# Designing a nanobody against a lipoyl-binding domain-containing protein

Target, a lipoyl-binding domain-containing protein from Amycolatopsis: MESGIRVSVESAEPALAGTVVCVVRCLGGPVSVGDVFELATLEHDADAPIDLRVTSIQRYDHAVDSLEPPHTAKLELKGQGMSLLARARELRGSAGAGHAGFCRWSGS

Starting nanobody, numbered sequentially along the chain: QVQLQESGGGLVQPGGSLRLSCAASGTITNIFGGGWYRQAPGKERELVASILRSGKAGYAESVEGRFTISRDNVKNTLYLQMNSLKPEDTAMYYCRDRETGSWGQGTQVTVSS

All structures here are computed rather than measured, and each effect reflects how a structure prediction model rates the interface.

## Trial 1

What do T27N and I28E do to the starting design, our first reference? Both binder residues lie in CDR1, without steady target contact.

Prediction: The variant ranks about the same, so the reference stays. E28 forms a salt bridge with target R104, to no evident benefit, and N27 finds no partner.

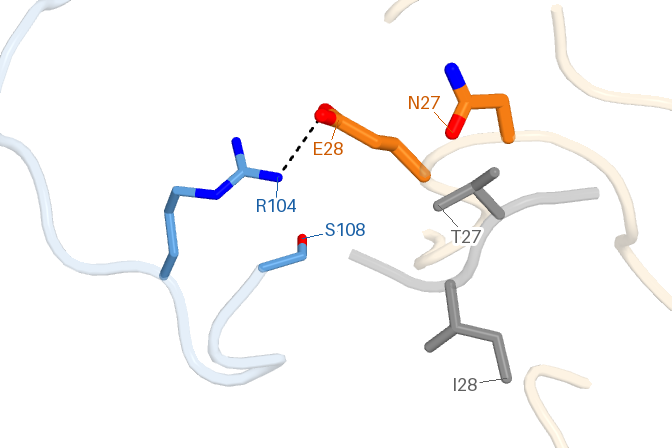
I28E and T27N near target R104 and S108, with the old binder laid onto the new pose; old side chains are gray, new ones orange and target residues blue. These views use one predicted model apiece and draw its polar contacts as dashes; some don't hold up in repeat predictions, and the text doesn't count them.

## Trial 2

How do T29E in CDR1 and T100Y in CDR3 fare? Neither threonine holds a steady contact with the target.

Prediction: Predicted affinity is essentially unchanged, and neither swap is kept. The pose shifts, but both new side chains remain unengaged, which may explain the indifference.

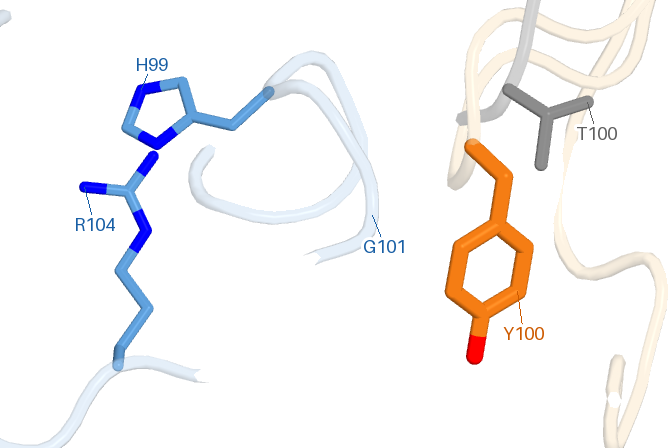
T100Y with target H99, G101 and R104.

## Trial 3

What follows from K56V and R98Y? In CDR2, binder K56 lies against target L39 and the like-charged R92, and forms a salt bridge with D47. In CDR3, R98 rests on target E38 and pairs with its charge.

Prediction: This design ranks far lower and is dropped. The model cannot place it reliably, plausibly because two positive partners for the target's acidic residues vanish together.

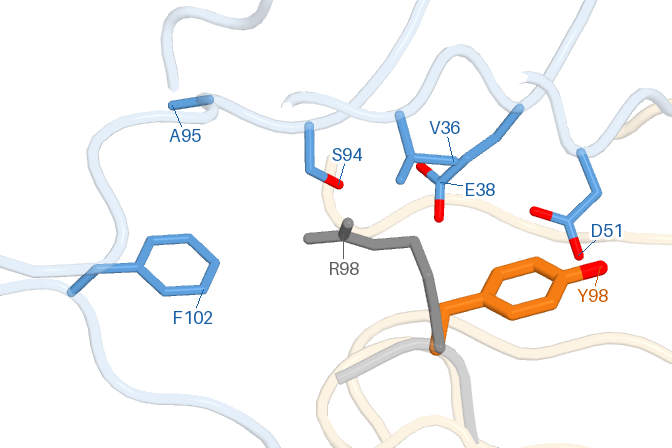
R98Y laid onto the earlier pose, near target V36, E38 and D51.

## Trial 4

What about R53M with G58N, both in CDR2? Binder R53 grazes target E2, S94 and F102, while G58 brushes L39, D47, A48 and P49.

Prediction: The variant is expected to be a much weaker binder, so the reference holds. No convincing pose emerges. Asparagine may crowd a spot suited to glycine, though R53M could also contribute.

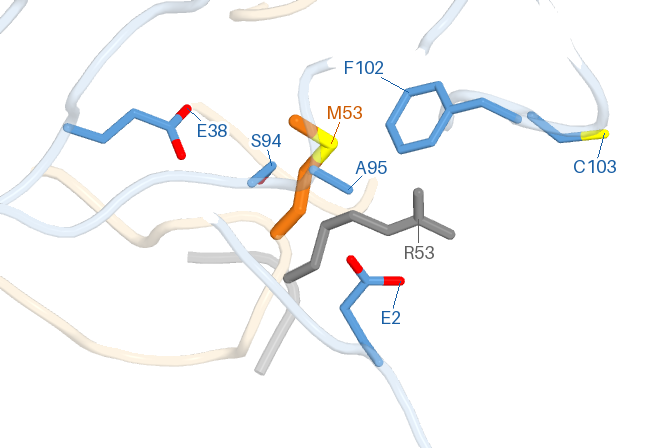
R53M laid onto the earlier pose, near target E2, S94 and F102.

## Trial 5

How do R53K and G58V compare? They replace the same lightly touching binder residues, R53 near target S94 and G58 near target D47 to P49.

Prediction: The pair underperforms badly in silico and is discarded, again without a dependable pose. Lysine preserves the charge at 53, so suspicion leans toward the branched side chain at 58.

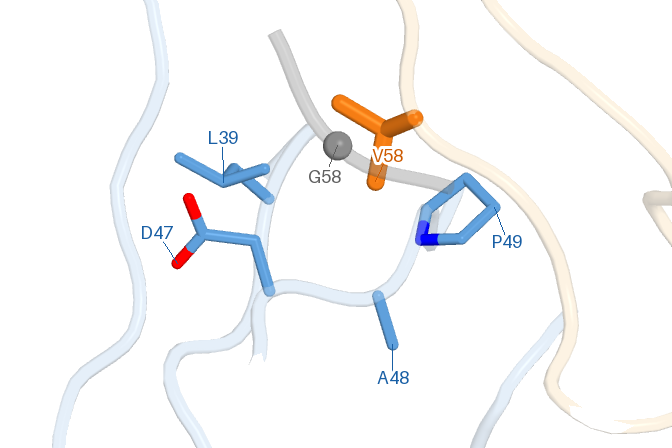
G58V with target L39, D47, A48 and P49.

## Trial 6

What happens with T29P and G58I? Binder T29 has no lasting contact, and G58 skims target L39 and D47 to P49.

Prediction: Predicted affinity is far lower, and the reference stands. The pose is uncertain. Proline could distort CDR1, but the common thread with trials 4 and 5 is losing G58, which suggests little room there.

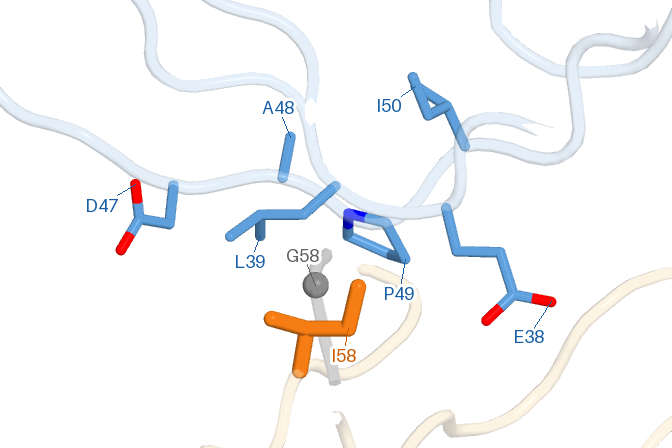
G58I among target L39, D47, A48 and P49.

## Trial 7

What is the effect of I31Q in CDR1 and Y59H in CDR2? Binder I31 has no steady partner, and Y59 hydrogen-bonds to target D47, backbone to backbone.

Prediction: The variant ranks higher and becomes the reference. Q31 makes no steady contact, and H59 keeps the backbone bond. The pose shifts, and binder R98 gains a salt bridge with target D51. That may explain the gain, but neither swap can be credited alone.

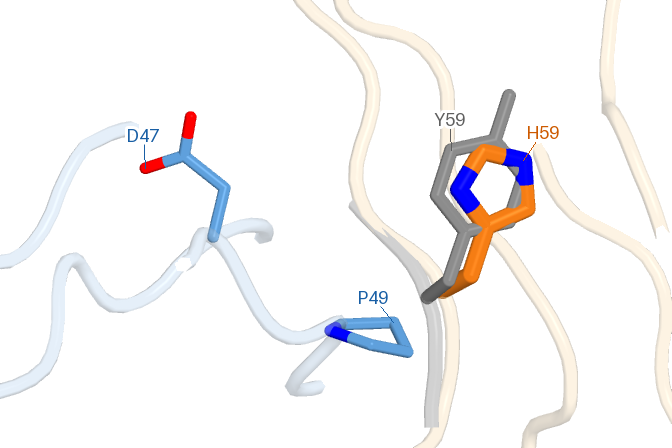
Y59H beside target D47 and P49.

## Trial 8

How does the binder respond to L52Y and R98K? Its CDR2 residue L52 nestles against target E38, L39 and R92, while R98 bridges target E38 and D51.

Prediction: A much weaker binder is expected, and both swaps are dropped. No trustworthy pose is found. Tyrosine may be too large for the leucine's site, and lysine may not span two carboxylates as arginine can.

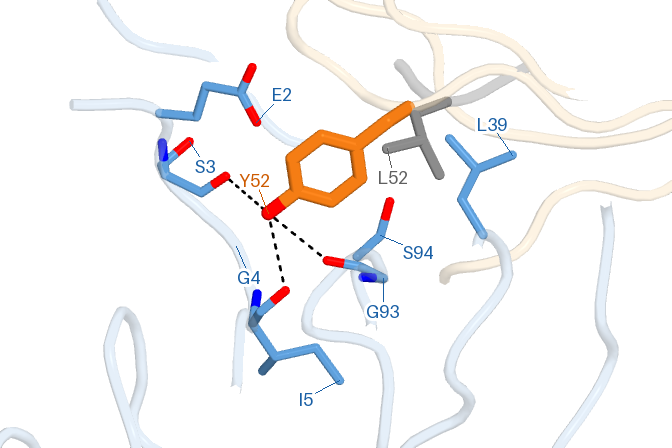
L52Y with target residues including L39, G93 and S94.

## Trial 9

And L52Q with R98N? Again, binder L52 starts against target E38, L39 and R92, and R98 is paired with target E38 and D51.

Prediction: This variant ranks far below the reference, which stays. Its placement is unreliable. Glutamine makes a greasy contact polar and asparagine removes a charge; either could be responsible.

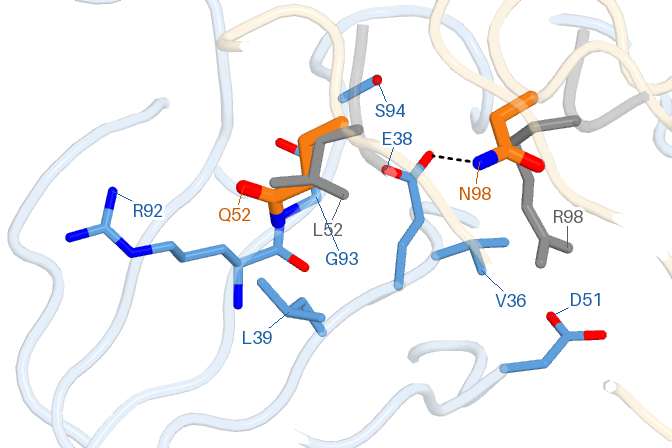
L52Q and R98N near target E38, L39, D51 and R92.

## Trial 10

What comes of K56V and H59Y? Binder K56 touches target L39 and R92 and pairs with D47, whose backbone also bonds to binder H59.

Prediction: Predicted affinity falls sharply, so neither swap carries forward. Y59 keeps the backbone bond, but V56 touches only target L39. The lost salt bridge is the likelier cause, since valine is short and uncharged.

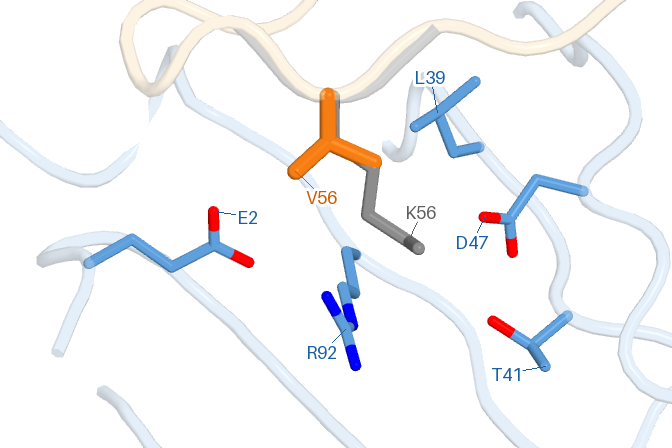
K56V with target L39, T41, D47 and R92.

## Trial 11

What do F32Y and H59Y do together? Binder F32, in CDR1, has no steady contact, and H59 holds the backbone bond to target D47.

Prediction: This design outperforms the reference in silico and replaces it. In a shifted pose, Y32 settles against target V36, E38 and A95, while Y59 retains the backbone bond. Binder G33 and S50 gain hydrogen bonds to target E38, and T29 meets target F102, although binder L47 loses its bond to target Q80. Tyrosine's hydroxyl may suit this partly polar patch and help seat CDR1, though the swap is not tested alone.

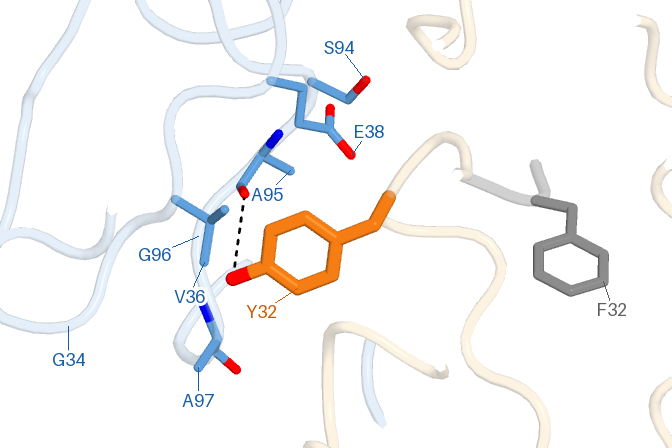
F32Y near target V36, E38 and A95, with the old binder laid onto the new pose.

## Trial 12

Where do Y32S and G58Y lead? Binder Y32 covers target V36, E38 and A95, and G58 just reaches target L39 and D47 to P49.

Prediction: The variant ranks much lower and is set aside. The model finds no secure pose, perhaps because one ring leaves a useful contact while another enters a tight space.

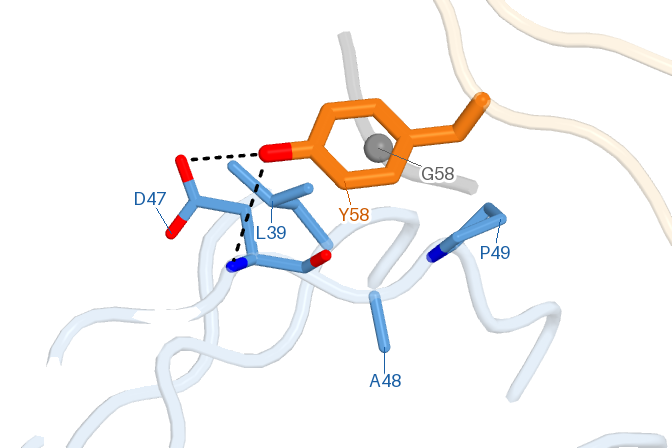
G58Y with target L39, D47, A48 and P49.

## Trial 13

How about Y32K and R98F? Binder Y32 lies on target V36, E38 and A95. R98 forms salt bridges with target E38 and D51, plus a backbone hydrogen bond with target R53.

Prediction: The pair is expected to make a far weaker binder and is not kept. The pose moves, K32 has no steady partner, and F98 merely leans on target E38. Binder G33 also loses its bond to E38. Losing both the tyrosine's packing and the salt bridges probably outweighs small gains elsewhere.

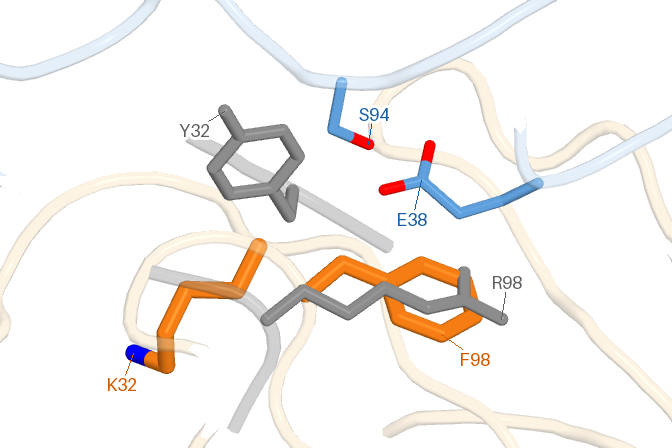
R98F and Y32K near target E38 and S94, with the old binder laid onto the new pose.

## Trial 14

What results from Y32L and R96F? Binder Y32 contacts target V36, E38 and A95, and R96 in CDR3 forms a salt bridge with target D51.

Prediction: The design underperforms heavily in silico, leaving the reference in place. Neither new residue engages the target, the pose shifts, and binder G33 and S50 lose their bonds to target E38. Purely hydrophobic side chains seem poor partners for this acidic surface.

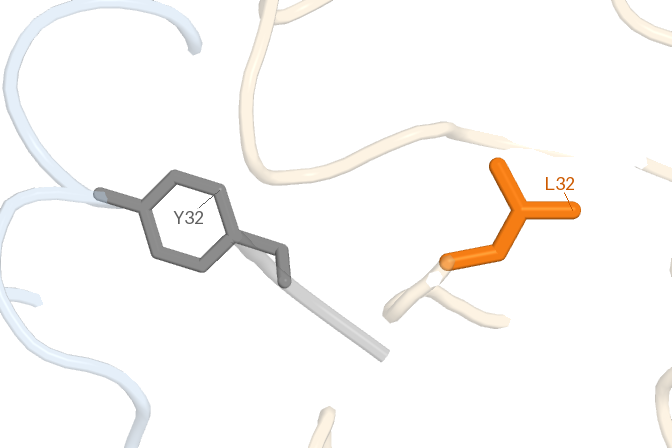
Y32L, with the old binder laid onto the new pose and no target residue close enough to draw.

## Trial 15

What changes with R53L and K56R? Binder R53 now touches target S94 and shares a backbone hydrogen bond with it. K56 lies along target L39 and R92 and pairs with D47.

Prediction: Predicted affinity is higher, and this becomes the reference. L53 preserves the S94 contacts, while R56 keeps the lysine's contacts and adds a hydrogen bond to target T41. Binder G34 gains a backbone bond to target E38, and T29 leaves target F102. Arginine's broader bonding group may help, though the two swaps cannot be separated.

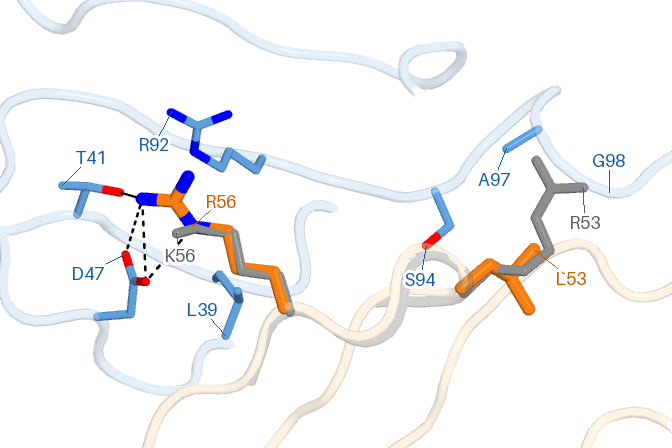
K56R and R53L with target T41, D47, R92 and S94.

## Trial 16

How do R56H and Y59I perform? Binder R56 engages target L39, T41, D47 and R92, and Y59 bonds to the backbone of target D47.

Prediction: The variant ranks far lower and is dropped. H56 only hydrogen-bonds to target R92, and I59 merely grazes target D47 to P49. Binder Y32 also loses its hold on target V36 and E38. Giving up both links to D47 probably loosens the interface.

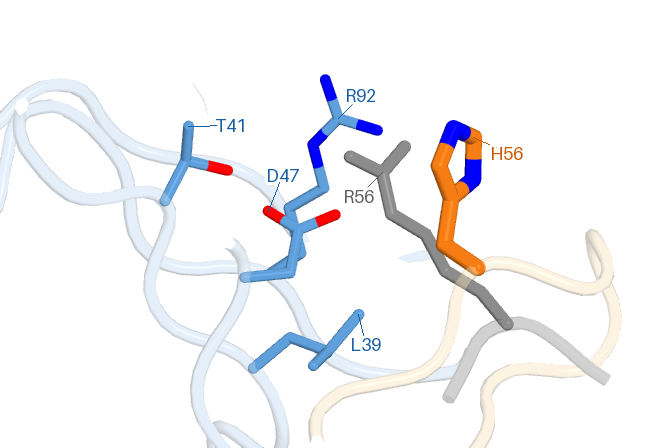
R56H near target L39, T41, D47 and R92.

## Trial 17

What do Y32F and Y59L bring? Binder Y32 rests on target V36 and E38, and Y59 makes the backbone bond to target D47.

Prediction: The design is expected to be a weaker binder, so the reference remains. L59 keeps the backbone bond, but the pose shifts, F32 disengages, and binder G33 and G34 lose their bonds to target E38. This suggests a role for the Y32 hydroxyl, although Y59L may contribute.

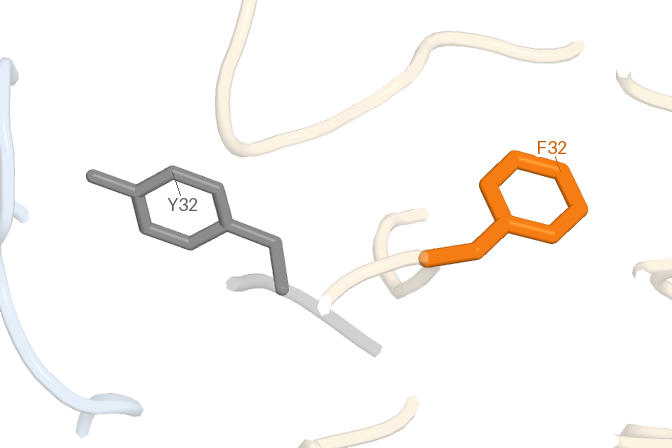
Y32F, with the old binder laid onto the new pose and no target residue near enough to show.

## What this target wants from a binder

The best design comes from trial 15 and differs from the start by I31Q, F32Y, R53L and K56R. It ranks far higher than the start, with a confidently predicted interface.

Final sequence: QVQLQESGGGLVQPGGSLRLSCAASGTITNQYGGGWYRQAPGKERELVASILLSGRAGYAESVEGRFTISRDNVKNTLYLQMNSLKPEDTAMYYCRDRETGSWGQGTQVTVSS

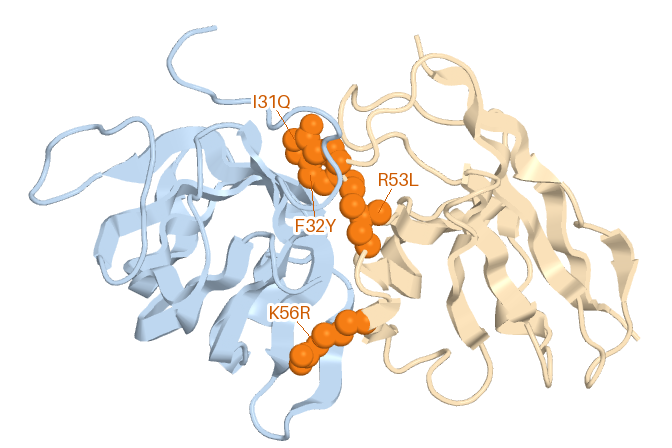
The final complex, with the target pale blue, the binder pale orange and side chains that differ from the start as orange spheres.

The predictions favor long, positive side chains facing the target's acidic residues: binder R56 for D47, R96 for D51, and R98 for both E38 and D51. They also favor tyrosine at binder 32, against target V36 and E38, with binder G33, G34 and S50 hydrogen-bonding to E38.

In CDR2, they favor leucine at 52, against target L39 and R92, and glycine at 58. Binder 53 and 59 bond through the backbone to target S94 and D47 and appear more tolerant, with leucine and tyrosine in the best design. In the untested framework, binder Y37 bonds to target D51, and L47 lies on target P49, I50 and Q80.

The predictions argue against neutralizing binder 56, 96 or 98, replacing L52 or Y32, or adding a side chain at 58. Because every swap came paired with another, these preferences remain inferences.